Side-chain swaps in a nanobody against a bacterial plasmid stabilization protein

Target, a bacterial plasmid stabilization protein: MYKILIKKSAEKDIDGINEPYLSAIINDIESLKENPRNINVKKLVNKSNEYRLRVGDYRVLFFIEEEEKVIKISRVIHRKDAYK

Starting nanobody, numbered sequentially along the chain: EVQLVESGGGTVQPGGSLRLSCEVSGTLSGFFIMGWDRQAPGKQRELVATITSSGGITYADSVKGRFAISRDKDKNTVYLEMNNLKPEDTAVYYCDVIQYSSRTGELFRSWGQGTQVTVSS

Co-folded model of the target and the binder:
Amino acid sequence: MYKILIKKSAEKDIDGINEPYLSAIINDIESLKENPRNINVKKLVNKSNEYRLRVGDYRVLFFIEEEEKVIKISRVIHRKDAYK
Amino acid sequence: EVQLVESGGGTVQPGGSLRLSCEVSGTLSGFFIMGWDRQAPGKQRELVATITSSGGITYADSVKGRFAISRDKDKNTVYLEMNNLKPEDTAVYYCDVIQYSSRTGELFRSWGQGTQVTVSS
Repeated sequence: MYKILIKKSAEKDIDGINEPYLSAIINDIESLKENPRNINVKKLVNKSNEYRLRVGDYRVLFFIEEEEKVIKISRVIHRKDAYK
Repeated sequence: EVQLVESGGGTVQPGGSLRLSCEVSGTLSGFFIMGWDRQAPGKQRELVATITSSGGITYADSVKGRFAISRDKDKNTVYLEMNNLKPEDTAVYYCDVIQYSSRTGELFRSWGQGTQVTVSS
């Protein structure tokens, strides 16, 4: 099983998100512990261990550190903010 | 670390009611999600209801209108009022808490031991 770490950049992103979106996002992030490569996850092209989890209109960017069994959540971005 | 203790399970007839309680020992601060999951024999555990530290509530479609989740902030206790119970509600019900540690950055879940709910015709 993987450990989930929320990086400070993602912590800042999360602080700006309201319900009901926040609960859905957090539940789906926690589910990565058992299946980090589920149907809502895509591996980012040209990246060695970077992934994107889709939660409604939000995108959760994360890295998998396989040797340490750690998933690091780096960003939580609304799709409308993808221009940033 | 927190410990979760469920109570209130039992056997009832269809149409009956039960109230589950989950007492959380330890300190909950910042963001967390408390809730109830259930697992029937031979089936996967499923989410039943959640309530967040800010009061946001969600329900599985199968229990909407019949179950009500609530929280007593002073006692760190979450409740599940189950009404109009059906045989398909038979399962072990687990309390859980998802917590975020601002000190370590870790997101983690704690589970209770489970309490049996049986709805027999």

All structures and binding effects reported here were predicted by a computer model, and none was measured in the laboratory.

Step 1. R109->I, in CDR3, ranked far worse than the starting design, which remained the template, the best design so far. The arginine had rested against the target's helix residue E30 and formed a salt bridge with it. Isoleucine cannot pair with that charge, which may explain why the model could no longer place the binder reliably.

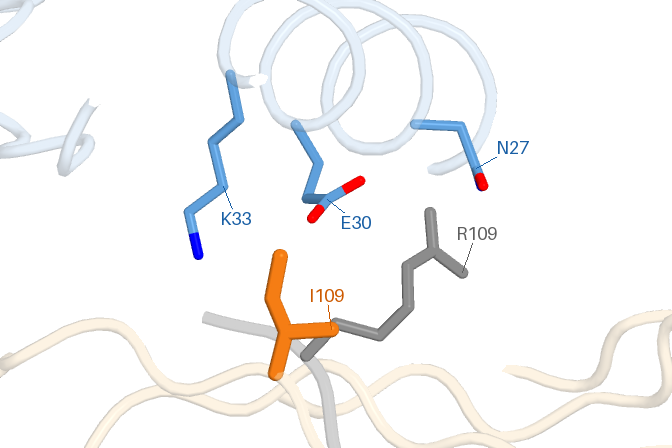
R109->I overlaid on the template's pose near target N27, E30 and K33, with the old side chain gray, the new one orange and target residues blue. In every panel, a dashed line is a polar contact in that particular model; the description keeps to bonds found in a majority of the models.

Step 2. L107->R, also in CDR3, made binding much less likely by the model and was dropped. The leucine had made a backbone hydrogen bond with target strand residue I4, while its side chain lay against target I4, I26, I29 and E30. No dependable arrangement emerged with arginine, whose charge probably suited this largely hydrophobic patch poorly.

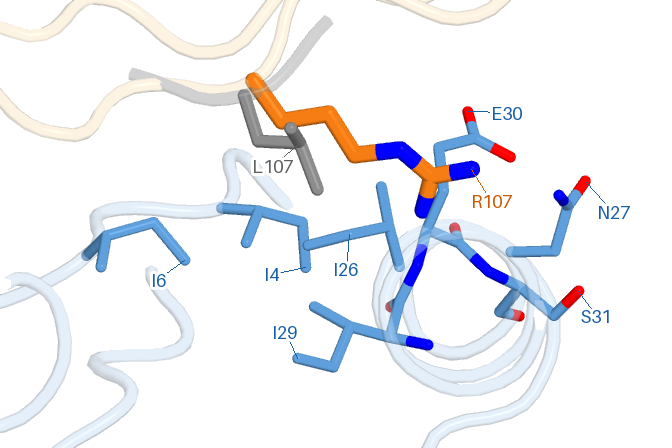
L107->R overlaid on the template's pose among target I4, I6, I26, I29 and E30.

Step 3. With G105->R in CDR3, the modelled interaction got stronger, and the variant became the template. Glycine had offered only a backbone hydrogen bond to target I6. Arginine kept that bond, added contact with target I6 and K8, and formed a salt bridge with target E11. These gains apparently outweighed the cost of approaching the positive charge of K8.

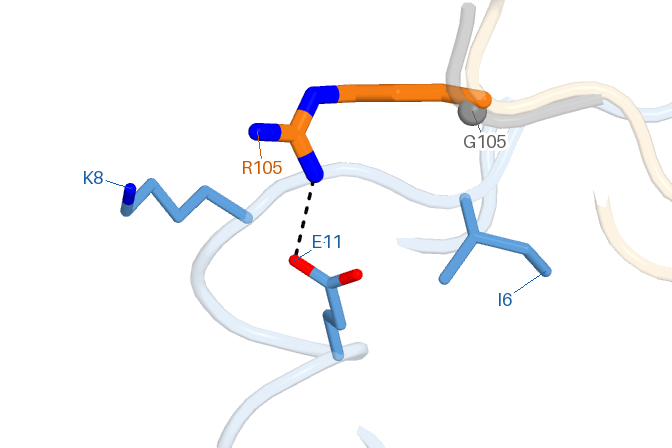
G105->R beside target I6, K8 and E11.

Step 4. The combination T58->N/I98->H/R105->Y ranked far worse and was discarded. In the template, T58 of CDR2 had touched target E19 and P20, I98 of CDR3 had lain against target I26 and N27, and R105 had paired with target E11. The variant had no reliable placement, and the decline could not be assigned to any one swap.

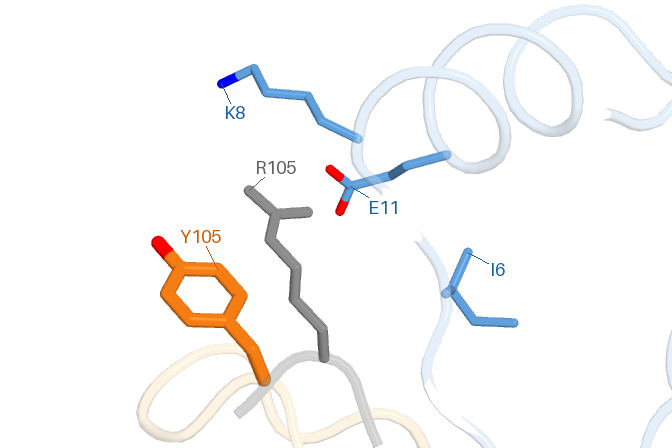
R105->Y overlaid on the template's pose near target I6, K8 and E11.

Step 5. E106->I/L107->S, two adjacent CDR3 swaps, greatly weakened the modelled interaction, so the template stood. E106 had lain along target strand residues K3 and L5, and L107 had filled the space between that strand and the helix bearing target I26 and I29. The variant's position on the target was uncertain. A small polar serine would leave much of that space empty, although the swap at 106 may also have contributed.

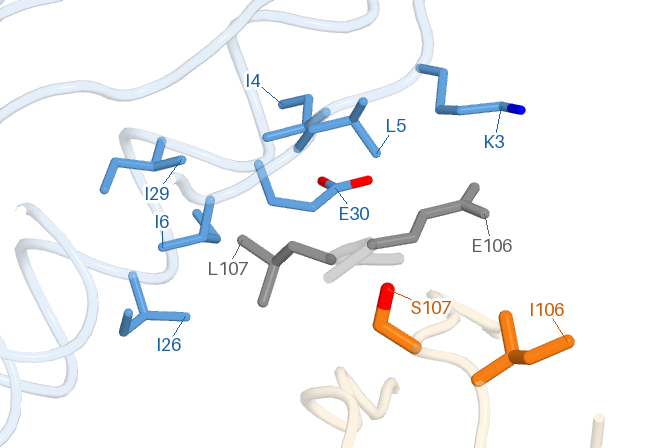
E106->I/L107->S overlaid on the template's pose near target K3, I4, L5, I26 and I29.

Step 6. T58->V, in CDR2, left the ranking essentially unchanged and was not adopted. Threonine had rested on target E19 and P20, whereas the similarly sized valine only grazed these residues and target S23. The binder's T50 also lost its hydrogen bond to S23. Neither contact appeared to be decisive.

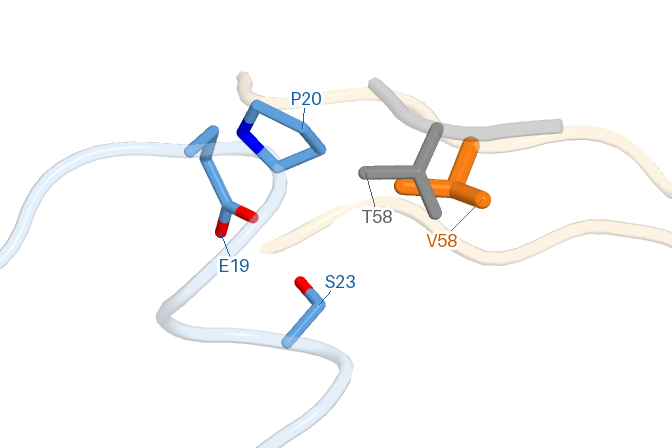
T58->V near target E19, P20 and S23.

Step 7. After T50->I in CDR2, the model rated binding less likely, and the template was retained. Isoleucine replaced the threonine's hydrogen bond to target S23 with simple contact, and the binder's T58 lost touch with target P20. Because the same bond had disappeared harmlessly in step 6, the larger nonpolar side chain may itself have fitted poorly beside the serine.

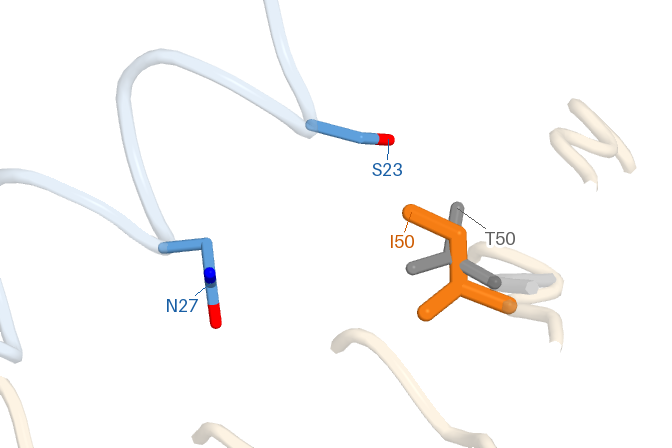
T50->I near target S23 and N27.

Step 8. R109->L ranked far below the template and was set aside. Here the arginine had formed hydrogen bonds to both the side chain and the backbone of target N27, in addition to its salt bridge with target E30. Leucine could supply none of these, and, as with isoleucine, the model found no convincing complex.

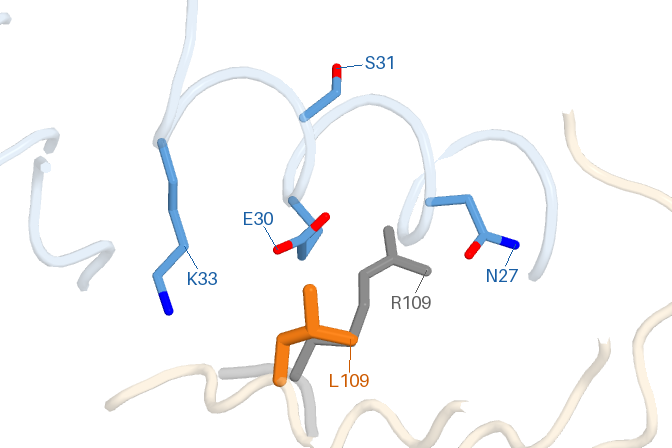
R109->L near target N27, E30 and K33.

Step 9. G56->R, in CDR2, weakened the modelled interaction and was not kept. Glycine had only brushed target loop residue E19. Arginine lay against it but formed no salt bridge, despite the opposite charge. Meanwhile, the binder's T50 lost its bond to target S23 and its T58 lost contact with target P20, so the new contact may have come at the expense of the surrounding fit.

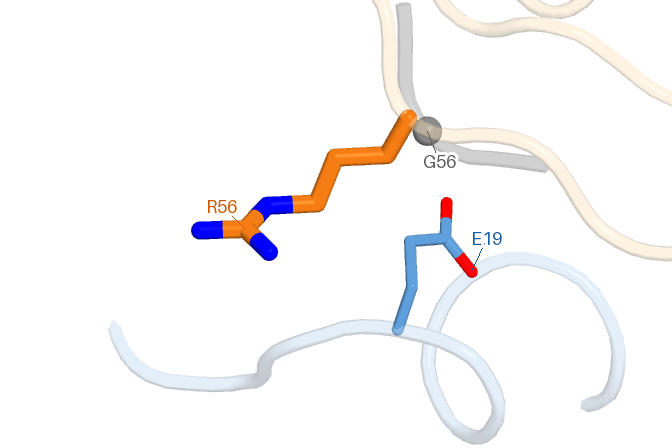
G56->R beside target E19.

Step 10. The pair L107->K/R109->N was much less likely to bind, by the model, and the template stayed. No trustworthy pose was obtained. Lysine brought a charge to the position facing the target's isoleucines, while the shorter, neutral asparagine could not reproduce the salt bridge with target E30. Either change could have been responsible, given the earlier single swaps at these positions.

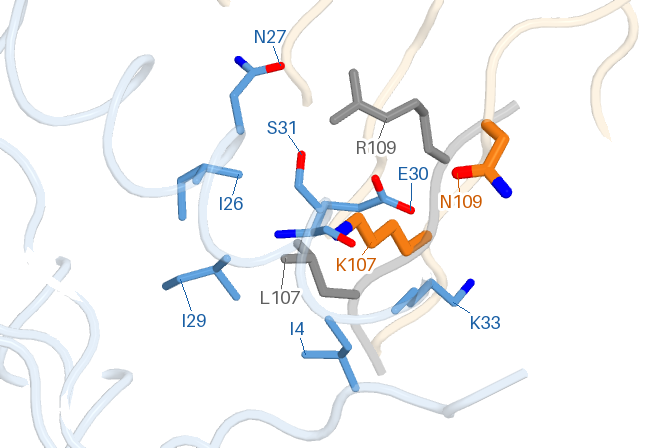
L107->K/R109->N overlaid on the template's pose near target I4, I26, N27, I29 and E30.

Step 11. R109->F ranked worse and was rejected. The ring rested against target I4, E30 and K33, but the arginine's bonds to target N27 and E30 were gone, and the binder's L107 lost contact with target I29 and E30. The broad aromatic surface may have compensated in part, since the drop was smaller than with isoleucine or leucine.

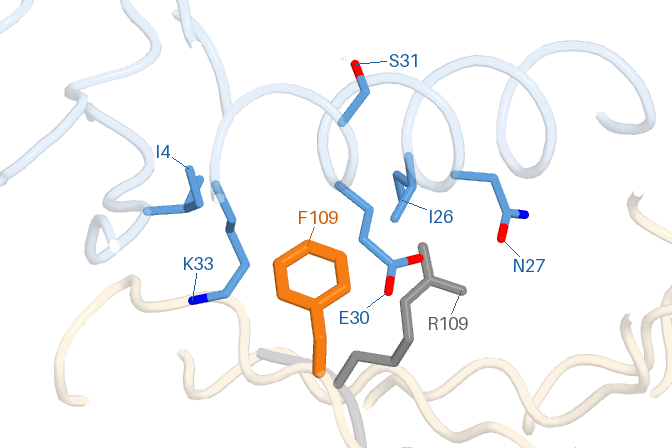
R109->F near target I4, N27, E30 and K33.

Step 12. F31->Y/S54->R, in CDR1 and CDR2 respectively, strengthened the modelled interaction and gave a new template. Tyrosine preserved the phenylalanine's contacts with target L22 and I26 and added hydrogen bonds to target E19 and the backbone of target S23. Arginine reached the backbone of target I17, where serine had made no lasting contact, and the binder's T52 gained a hydrogen bond to E19.

Elsewhere, the binder's I98 traded contact with target I26 for E30, and the T50 bond to target S23 and T58 contact with target P20 were lost. The new polar network around the target's loop plausibly explained the gain, but the two swaps' shares were not separated.

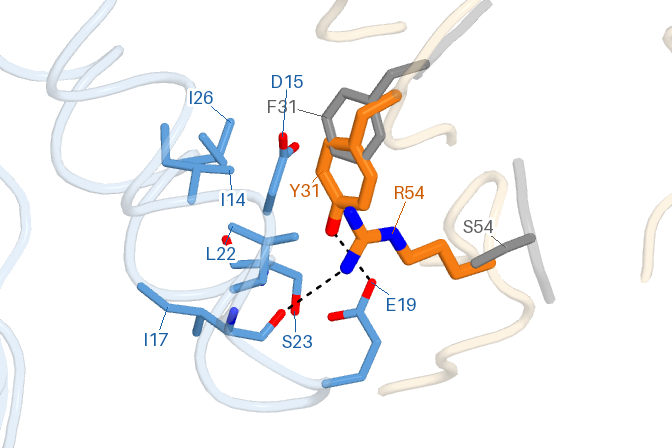
F31->Y/S54->R near target I17, E19, L22, S23 and I26.

Step 13. For L107->I, the model judged binding less likely, leaving the template in place. Isoleucine touched target I6, I29 and E30 and made a backbone hydrogen bond to target K33, while the binder's E106 gained a salt bridge with target K3. However, the leucine's backbone bond to target I4 and its contacts with target I4 and I26 were lost. Branching nearer the backbone probably disturbed the pairing with the target's strand.

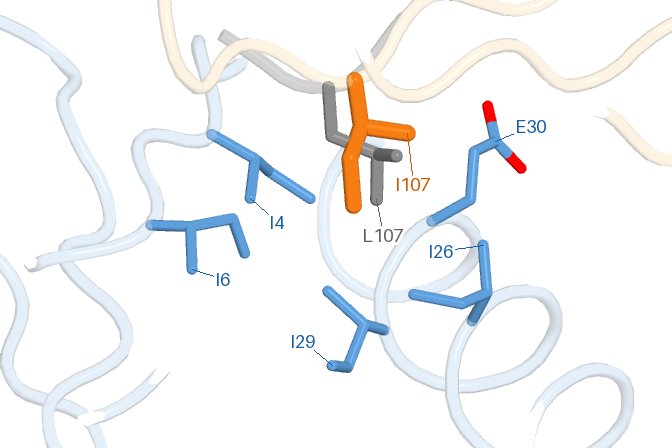
L107->I among target I4, I6, I26, I29 and E30.

Step 14. I33->L/R105->Y, in CDR1 and CDR3, ranked worse and was not carried forward. Leucine still touched target S23 but no longer reached target I26. Tyrosine kept the backbone bond to target I6 but gave up the arginine's contact with target K8 and salt bridge with target E11. The binder's Y31 also lost some of its contact with target E19 and S23. New contacts from the binder's I98 to target I26 and R109 to target N27 apparently did not compensate, and neither swap could be singled out.

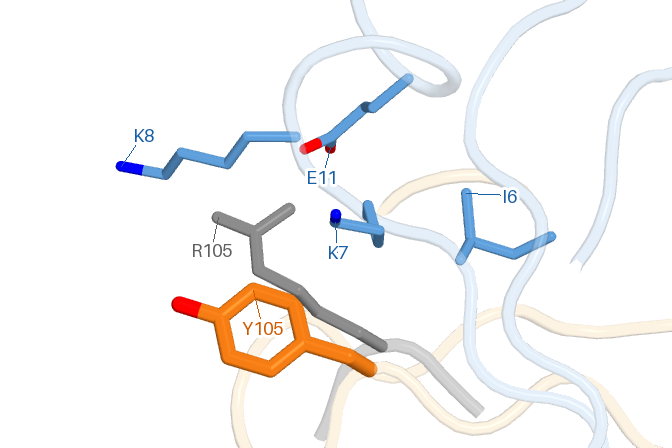
R105->Y near target I6, K8 and E11.

Step 15. With T104->A/L107->I in CDR3, the modelled interaction got weaker, and the template was unchanged. Alanine lost the threonine's marginal contact with target L5, and the binder's Y100 lost its hydrogen bond to target E11. Isoleucine retained contact with target I26 this time but again lacked the backbone bond to target I4. Since L107->I had lowered the ranking alone, it could have accounted for this result too.

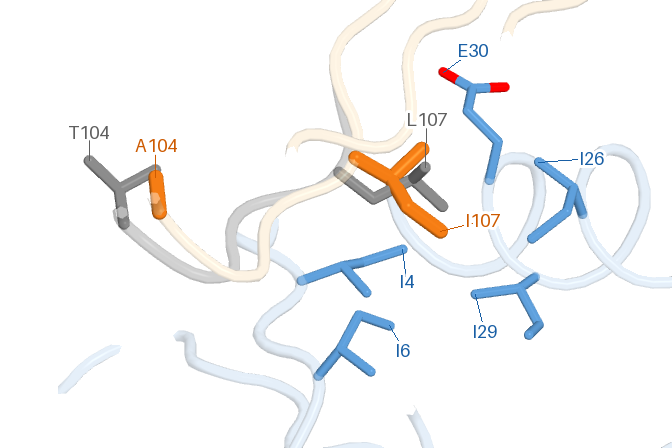
T104->A/L107->I near target I4, I6, I26, I29 and E30.

Step 16. Y31->V, in CDR1, ranked below the template and was dropped. Tyrosine had spanned target E19, L22, S23 and I26, whereas valine, probably too short, made no persistent contact. The binder's L107 also left target I26. Added contacts from the binder's I98, L107 and R109 to target I26, K33 and N27, respectively, seemed insufficient to replace the ring.

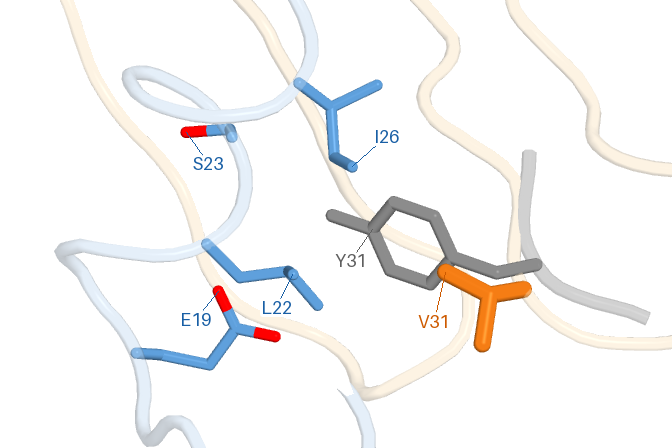
Y31->V near target E19, L22, S23 and I26.

Step 17. G56->F, in CDR2, made binding more likely by the model and was taken into the template. Where glycine had hardly reached target E19, the ring lay against both E19 and target P20. The binder's R54 also came to rest on E19, while its T52 lost that packing contact. Aromatic rings often sit well against proline, which may explain the difference from arginine in step 9, although the template had changed since then.

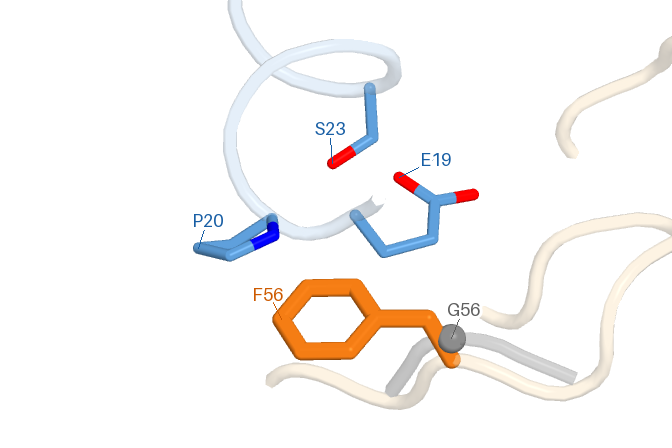
G56->F near target E19, P20 and S23.

Step 18. S29->N/Q99->L/Y100->L, one swap in CDR1 and two in CDR3, ranked better and became the template. Binder positions 29 and 99 had no sustained target contact before or after. Leucine at 100 kept the tyrosine's contact with target I6 but lost its contact and hydrogen bond with target E11. The binder's R105 gained packing on I6 and another hydrogen bond to its backbone, and its T52 settled against target E19 again. A closer fit along the strand may have helped, but no single swap could be credited.

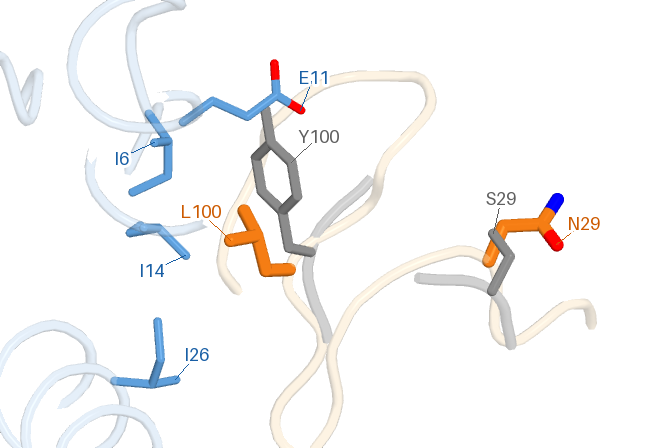
S29->N/Y100->L, with target I6, E11, I14 and I26 drawn.

The step 18 design was the best overall. It carried S29->N/F31->Y/S54->R/G56->F/Q99->L/Y100->L/G105->R, ranked far better than the starting nanobody and had a confidently predicted interface.

Final nanobody: EVQLVESGGGTVQPGGSLRLSCEVSGTLNGYFIMGWDRQAPGKQRELVATITSRGFITYADSVKGRFAISRDKDKNTVYLEMNNLKPEDTAVYYCDVILLSSRTRELFRSWGQGTQVTVSS

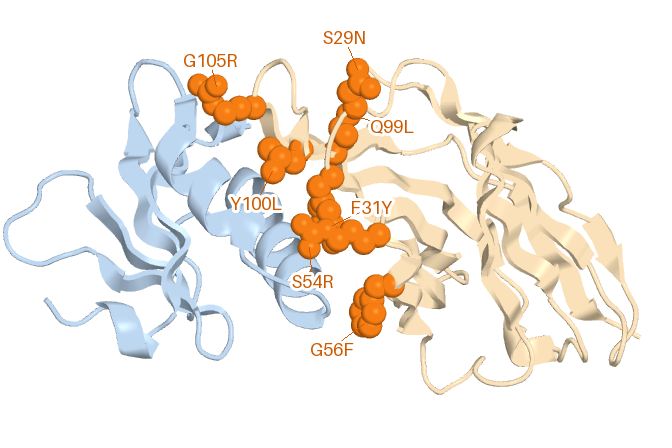
The whole final complex, with the target pale blue, the binder pale orange and side chains that differ from the start as orange spheres.

For this target, the predictions favored a CDR3 that paired its backbone with the target's strand, through binder position 105 at I6 and position 107 at I4. Position 107 needed leucine to fit among target I4, I6, I26 and I29. Arginine was preferred at 109, opposite target E30, and over glycine at 105, where it reached target K8 and E11. Leucine at binder position 100, isoleucines at 33 and 98, and glutamate at 106 completed the contact with the strand and helix, although their individual contributions were not isolated.

Around target E19, the predictions favored aromatic rings supported by hydrogen bond donors: tyrosine at binder position 31 against target L22 and I26, phenylalanine at 56 against target P20, and T52 and R54 bonding to the target's loop. They argued against charged, small polar or beta-branched residues at 107, nonpolar replacements at 109, a short side chain at 31, isoleucine at 50 and arginine at 56.